The target is a T9SS type A sorting domain-containing protein from Chitinophagaceae, possibly just one domain of it. The binding site lies mostly on its strands, and the binder is a nanobody.

Target sequence: MINEVLVNPDPFTNAFTLEINCNQNLHAIVRLINAEDRIVKLFSWYLLKGANITSIEDISSTVGGKCRLDVINQDGTLLHTIDVTQSN

Starting nanobody: QVQLVESGGGLVQAGGSLRLSCAASGRTSSLQMMGWFRQAQGKEREFVATITVPDGFTYYTNSVKGRFTISRDDATNTVYLQMNSLKPEDTAIYYCAAVEARGNPVELVESGFQYWGQGTQVTVSS

The predicted pose of the binder on its target:
């Protein structure tokens, strides 16, 4: 379903390019969770088969450190997750 | 050119229920997502729930999951928010919102939505 999730740069400061590769069309929620377990970015994205690319900007840097980027469906089922690192 | 009109707000006791409606009119055929935000006095407008058009994909903020249900009537271009088990902290002005996103992510914040209603007050007494 989700083949891979890529973040560039990693570590990031306050922005990154997000690429999600999937093998079918699907609706997803994407959330970025900071080191304090707080959601700092949350968006809805209708993913098309193949590569889906966007910029994620204005990311709060108050904590820095290890973040988690989740791709979930509407009932909260985790489709994919990666760790990414925020520089301060 | 889309107009959104909310109705159904009011005063209700804690534990009670309300159903909000949002009628969309104008050039509605290009809408891809509708939803509800709320604003408590002195706070920022915050995301509550969304539903996509036409596939009906729903998503809820954590504080309302299991209590609120968003739905849409395709024939009337009306979106509903059924609010059950209401708590005093649900007190806010509730705003209907809509967006014509096509293939782009929609951030679930005020700036992510294009069209807004005037709001309807929900007051939950303890």
């Amino acid at each position: 379903m989700i083949n891979e999730v890529l973040v560039n740069p990693d570590p990031f400061t306050n922005a990154f390019t997000l690429e999600i590769n999937c093998n079918q069309n699907l609706h997803a929620i994407v959330r970025l969770i900071n080191a304090e377990d707080r959601i700092v970015k949350l968006f809805s994205w209708y993913l098309l088969k193949g590569a889906n690319i966007t910029s994620i900007e204005d990311i709060s840097s108050t904590v820095g450190g290890k973040c988690r980027l989740d791709v979930i469906n509407q009932d909260g089922t985790l489709l994919h997750t990666i760790d990414v690192t925020q520089s301060n | 050119q889309v107009q959104l009109v909310e109705s159904g707000g009011g005063l209700v006791q804690a534990g009670g229920s309300l159903r909000l409606s949002c009628a969309a009119s104008g050039r509605t055929s290009s809408l891809q997502m509708m939803g509800w935000f709320r604003q408590a006095q002195g706070k920022e407008r915050e995301f509550v729930a969304t539903i996509t058009v036409p596939d009906g994909f729903t998503y809820y903020t954590n504080s309302v999951k299991g209590r609120f249900t968003i739905s849409r009537d395709d024939a009337t271009n009306t979106v509903y928010l059924q609010m059950n088990s209401l708590k005093p902290e649900d007190t806010a002005i509730y705003y209907c919102a809509a967006v014509e996103a096509r293939g782009n992510p929609v951030e679930l914040v005020e700036s992510g939505f294009q069209y807004w209603g005037q709001g309807t007050q929900v007051t939950v007494s303890s």

Numbering runs sequentially along each chain rather than following an antibody scheme. The nanobody's CDR2 loop covers target His27, Ala28, Ile29, Ile72 and Gln74. Its CDR3 loop runs beside target Lys41 through Trp45 and reaches Thr54.

All structures and outcomes here come from computation, not measurement. Each candidate makes its swaps in the running best, initially the starting nanobody, and is compared with it.

## Candidate 1

Problem: What does swapping CDR3 proline 105 to histidine do?

Solution: It is predicted to diminish binding. Histidine keeps proline's contacts with target Phe43, Trp45 and Thr54, reaches Ile56 and hydrogen-bonds to Thr54. Proline's backbone-restraining ring may matter more than added contacts.

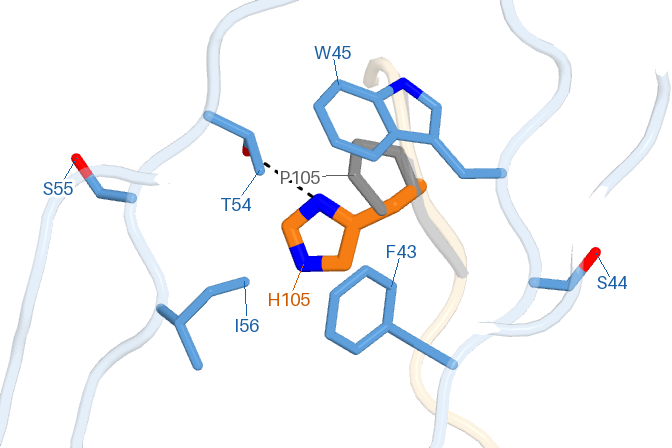
Proline 105 (gray) to histidine (orange), with target Phe43, Trp45, Thr54 and Ile56 in blue. In every panel, a dashed line is a polar contact in that particular model; the text counts only contacts that most of the models share.

## Candidate 2

Problem: How does CDR2 aspartate 55 to asparagine fare?

Solution: Predicted binding is essentially unchanged, so aspartate stays. Its hydrogen bond to target His27 gives way to a faint contact, suggesting that the bond contributes little.

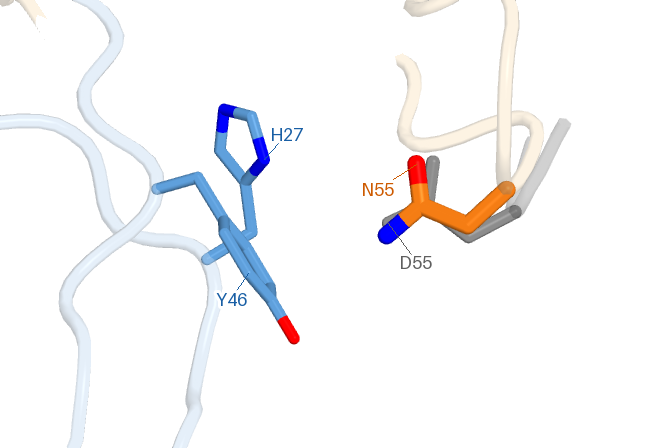
Aspartate 55 to asparagine, with target His27 and Tyr46.

## Candidate 3

Problem: What about CDR2 threonine 52 to alanine with CDR3 valine 106 to isoleucine?

Solution: The pair leaves predicted binding about level and is set aside. Alanine only grazes target His27, which threonine rested against. Isoleucine keeps valine's hydrogen bond to target Ser44, which joins backbone to backbone.

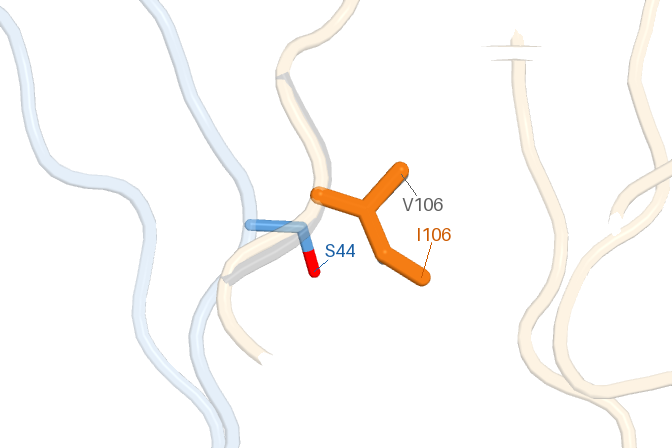
Valine 106 to isoleucine, with target Ser44.

## Candidate 4

Problem: What follows from CDR3 asparagine 104 to glycine?

Solution: This swap is predicted to boost binding and joins the running best. Asparagine only brushed target Ser44 and Trp45, and glycine brushes Trp45. Contacts explain little, but glycine may let the loop turn more comfortably.

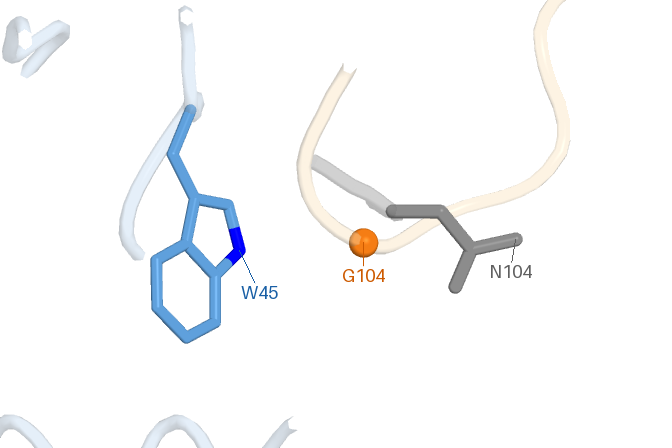
Asparagine 104 to glycine, with target Trp45.

## Candidate 5

Problem: How does CDR2 phenylalanine 57 to isoleucine compare?

Solution: It is predicted to diminish binding sharply. Phenylalanine spans target His27, Ala28, Ile29, Asn73 and Gln74, while isoleucine reaches only His27 and Gln74. A broad, flat ring apparently covers this patch better than a branched chain.

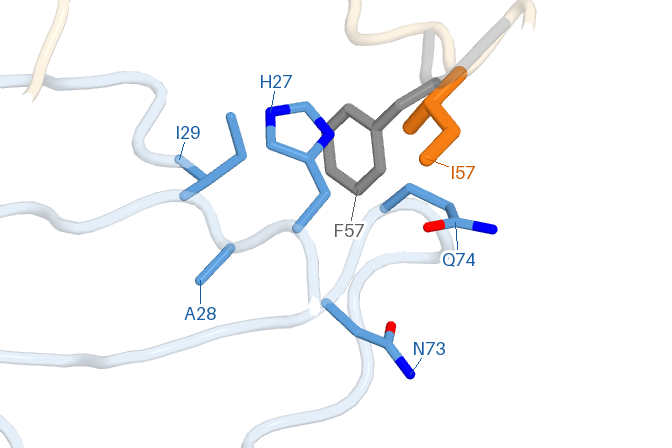
Phenylalanine 57 to isoleucine, with target His27, Ala28, Ile29, Asn73 and Gln74.

## Candidate 6

Problem: What happens with CDR3 proline 105 to threonine?

Solution: Predicted binding falls steeply. Threonine meets the same target residues, but binder Met33 loses target Ser44 and binder Phe57 loses target Ala28. Without proline, the nanobody may sit differently.

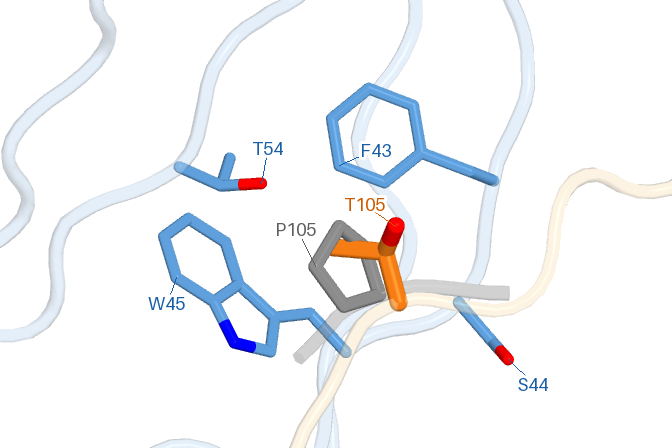
Proline 105 to threonine, with target Phe43, Trp45 and Thr54.

## Candidate 7

Problem: What does CDR3 glycine 104 to threonine do?

Solution: The swap is predicted to diminish binding. Both residues merely skim target Trp45. Since glycine also outdid asparagine, backbone freedom is a plausible explanation.

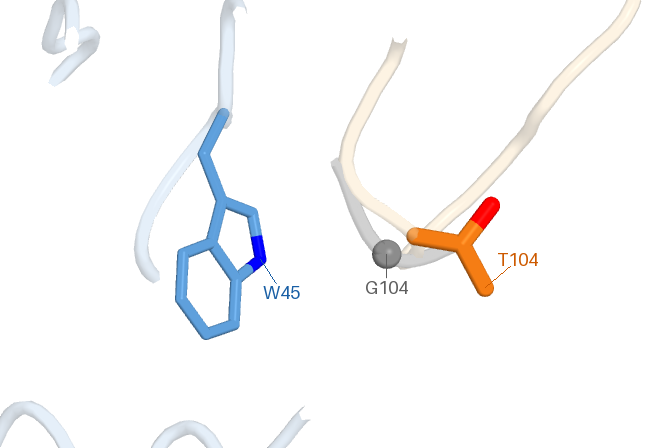
Glycine 104 to threonine, with target Trp45.

## Candidate 8

Problem: What about CDR2 tyrosine 59 to valine with CDR3 glutamate 107 to isoleucine?

Solution: Together they are predicted to diminish binding greatly. Valine keeps target Ile29 but misses Leu42 and Ile72, which tyrosine covered. Isoleucine still touches target Phe43 but cannot form glutamate's salt bridge to Lys41. Either loss could be responsible.

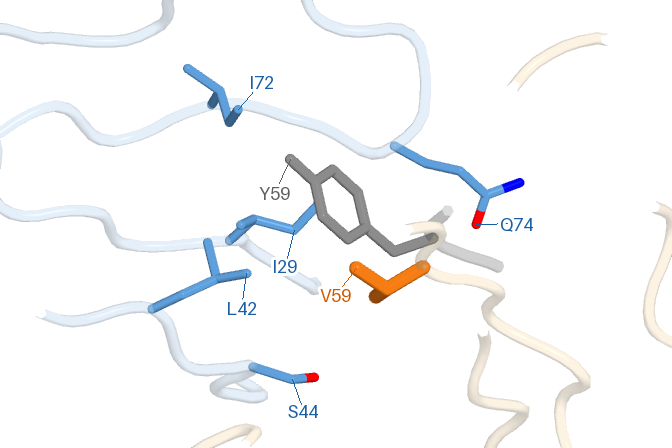
Tyrosine 59 to valine, with target Ile29, Leu42 and Ile72.

## Candidate 9

Problem: How does CDR1 methionine 33 to glutamate fare with CDR3 valine 106 to isoleucine?

Solution: The pair is predicted to boost binding, and both swaps enter the running best. Glutamate hydrogen-bonds to target Ser44, which methionine simply leaned against. Isoleucine preserves the backbone bond to Ser44, and binder Leu108 gains contact with target Phe43 and Ser44. The new hydrogen bond may help, but neither swap is tested alone.

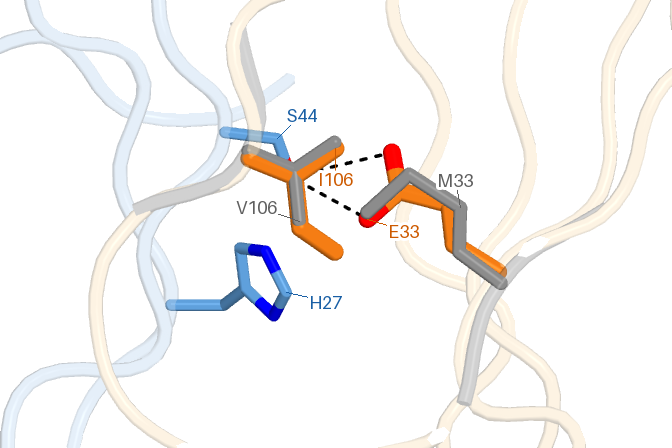
Methionine 33 to glutamate and valine 106 to isoleucine, with target His27 and Ser44.

## Candidate 10

Problem: What follows from CDR2 tyrosine 59 to tryptophan?

Solution: Predicted binding holds steady, and tyrosine stays. Tryptophan keeps target Ile29 and Ile72 while trading Leu42 for Gly76. Either large ring seems to suit this hydrophobic patch.

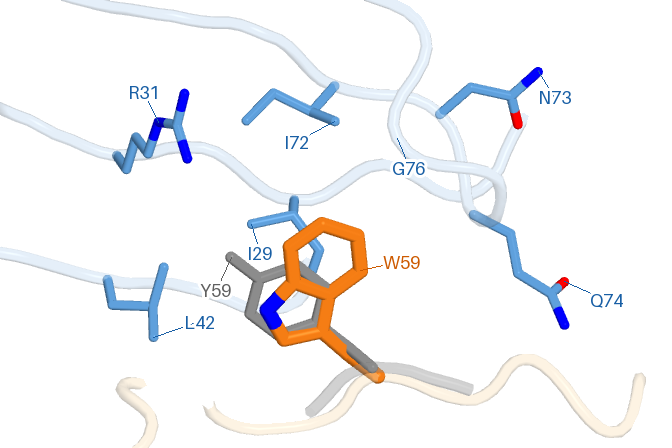
Tyrosine 59 to tryptophan, with target Ile29, Leu42, Ile72 and Gly76.

## Candidate 11

Problem: How does CDR2 aspartate 55 to threonine compare?

Solution: It makes little difference to predicted binding and is not kept. Aspartate only grazes target His27 in the running best, and threonine has no lasting target contact. The position looks peripheral.

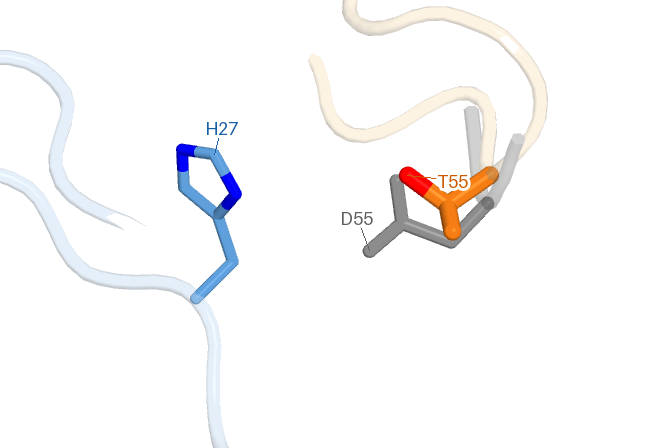
Aspartate 55 to threonine, with target His27.

## Candidate 12

Problem: What happens in CDR3 with isoleucine 106 to glutamate and leucine 108 to tryptophan?

Solution: Predicted binding drops sharply. The original residues bond to the backbone of target Ser44 and Leu42, but this candidate cannot be placed reliably, so its contacts are unknown. Added charge or bulk might disrupt that pairing.

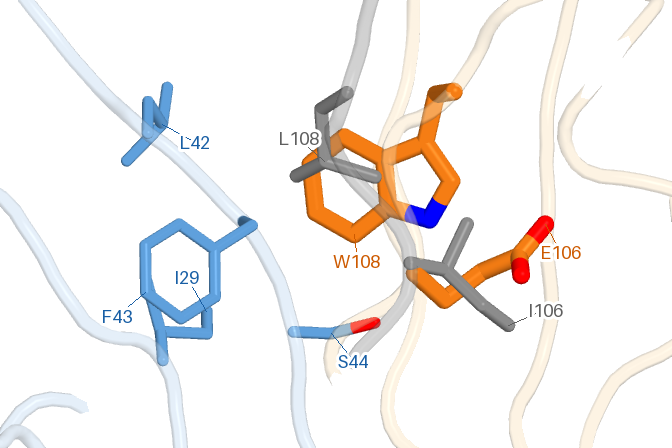
Isoleucine 106 to glutamate and leucine 108 to tryptophan, with target Leu42, Phe43 and Ser44.

## Candidate 13

Problem: What about CDR3 isoleucine 106 to leucine with leucine 108 to phenylalanine?

Solution: These swaps are predicted to diminish binding greatly. The backbone bonds survive, but phenylalanine touches target Ile29 in place of Phe43. Side-chain shape probably matters along this strand, though the swaps' effects cannot be separated.

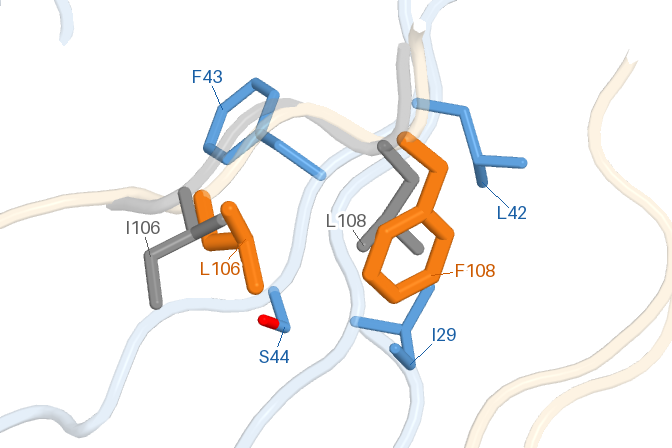
Isoleucine 106 to leucine and leucine 108 to phenylalanine, with target Ile29, Leu42, Phe43 and Ser44.

## Candidate 14

Problem: What does CDR3 glutamate 107 to asparagine do?

Solution: Binding is predicted to weaken. The shorter, neutral asparagine still touches target Phe43 but loses the salt bridge to Lys41, suggesting that the charge pair helps.

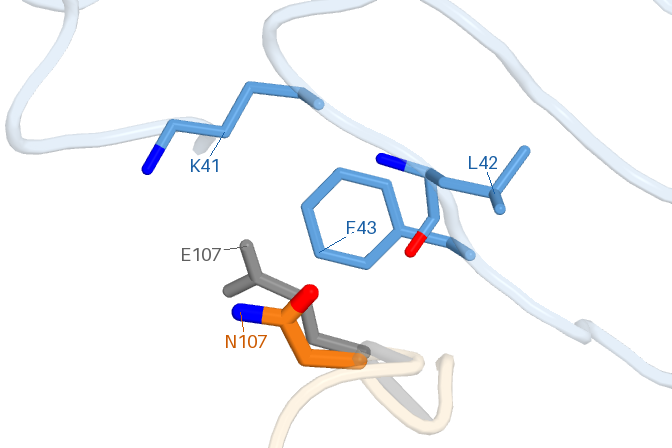
Glutamate 107 to asparagine, with target Lys41 and Phe43.

## Candidate 15

Problem: How does CDR2 tyrosine 59 to aspartate fare?

Solution: A large loss of binding is predicted. Aspartate keeps target Ile29 but gives up Leu42 and Ile72, and binder Leu108 loses target Phe43. A small, charged group is probably poor cover for these hydrophobic side chains.

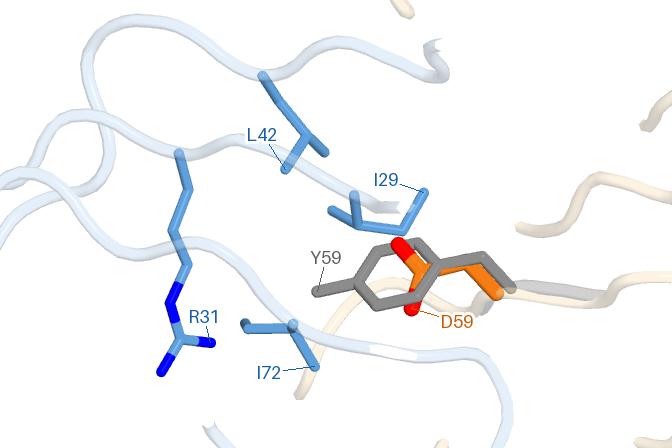
Tyrosine 59 to aspartate, with target Ile29, Arg31, Leu42 and Ile72.

## Candidate 16

Problem: What follows from CDR3 proline 105 to glutamine?

Solution: It is predicted to diminish binding severely. Glutamine retains proline's partners, yet binder Glu107 loses target Phe43 and binder Leu108 loses target Ser44. Proline may help hold its neighbors in place.

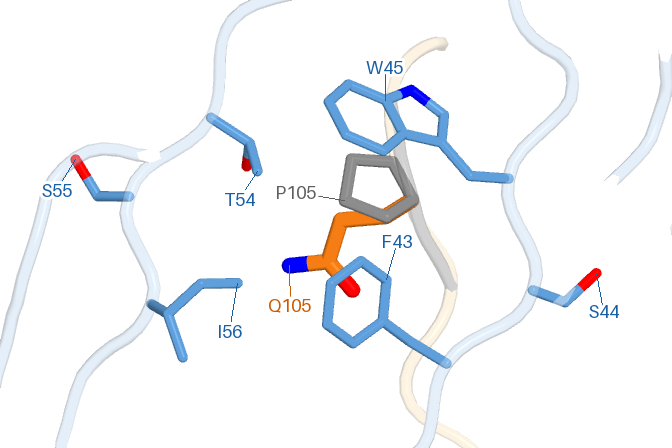
Proline 105 to glutamine, with target Phe43, Ser44, Trp45 and Thr54.

## Candidate 17

Problem: What happens with CDR2 threonine 52 to alanine alone?

Solution: It is predicted to boost binding and joins the running best. Contact with target His27 fades, which does not explain the gain. The swap brought no benefit in candidate 3, so its value may depend on Glu33 or Gly104, which the binder has since acquired.

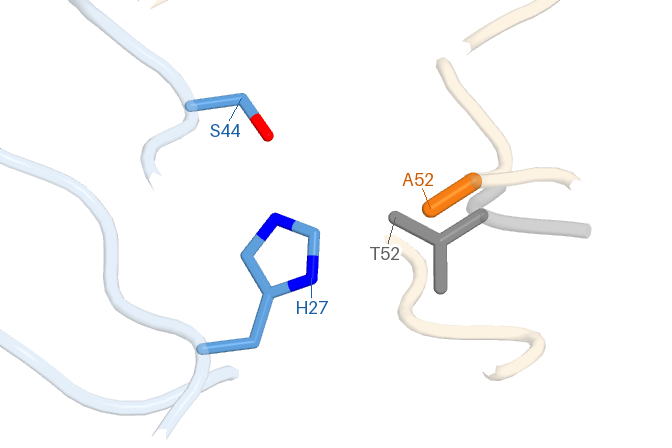
Threonine 52 to alanine, with target His27 and Ser44.

## Candidate 18

Problem: How does CDR3 proline 105 to glycine compare?

Solution: Predicted binding declines. Proline nestles against target Phe43, Trp45 and Thr54, whereas glycine only skims Phe43, Ser44 and Trp45. Binder Leu108 also loses target Phe43. Glycine likely sacrifices both packing and rigidity.

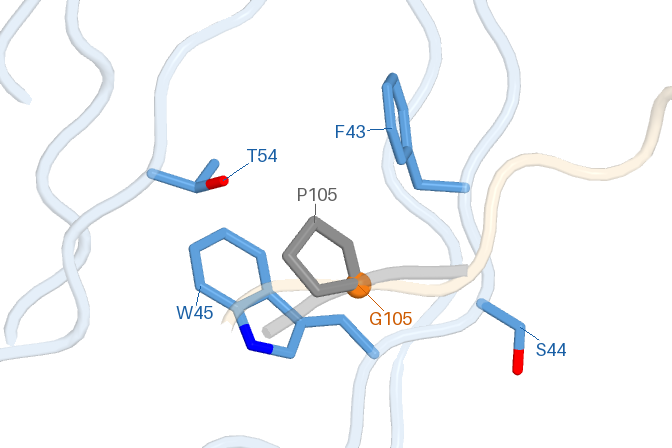
Proline 105 to glycine, with target Phe43, Trp45 and Thr54.

## What the target wants

Candidate 17 is the overall best. It carries methionine 33 to glutamate, threonine 52 to alanine, asparagine 104 to glycine and valine 106 to isoleucine. It is predicted to bind far better than the starting nanobody, with a confidently modelled interface.

Final nanobody: QVQLVESGGGLVQAGGSLRLSCAASGRTSSLQEMGWFRQAQGKEREFVATIAVPDGFTYYTNSVKGRFTISRDDATNTVYLQMNSLKPEDTAIYYCAAVEARGGPIELVESGFQYWGQGTQVTVSS

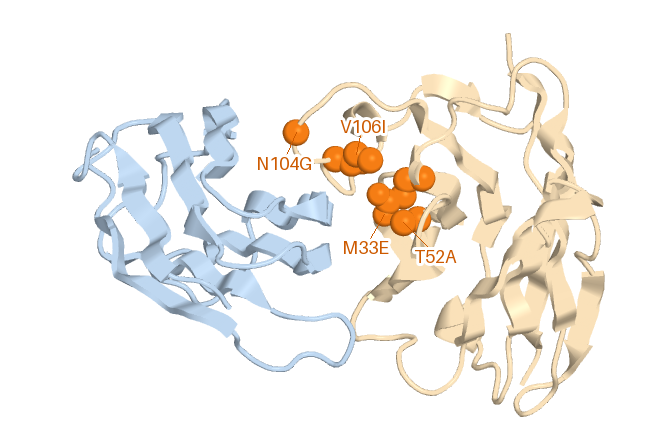
The final complex, with the target pale blue, the binder pale orange and side chains that differ from the start as orange spheres.

The predictions favor a CDR3 that pairs, backbone to backbone, with target Leu42 and Ser44 through binder Leu108 and Ile106. They prefer flexible glycine at binder position 104, rigid proline at 105 against target Phe43 and Trp45, and a negative charge at 107 facing target Lys41.

In CDR2, they favor aromatic cover: phenylalanine at 57 over target His27 through Ile29, and tyrosine or tryptophan at 59 over target Ile29 and Ile72. Binder position 55 tolerates small polar alternatives. Alanine at 52 helps in the final setting, and glutamate at 33, bonded to target Ser44, is favored in combination with Ile106.

The predictions argue against replacing binder Pro105, shrinking the rings at 57 or 59, or neutralizing 107. Aromatic bulk at 108 also looks risky, although it is only tried alongside swaps at 106.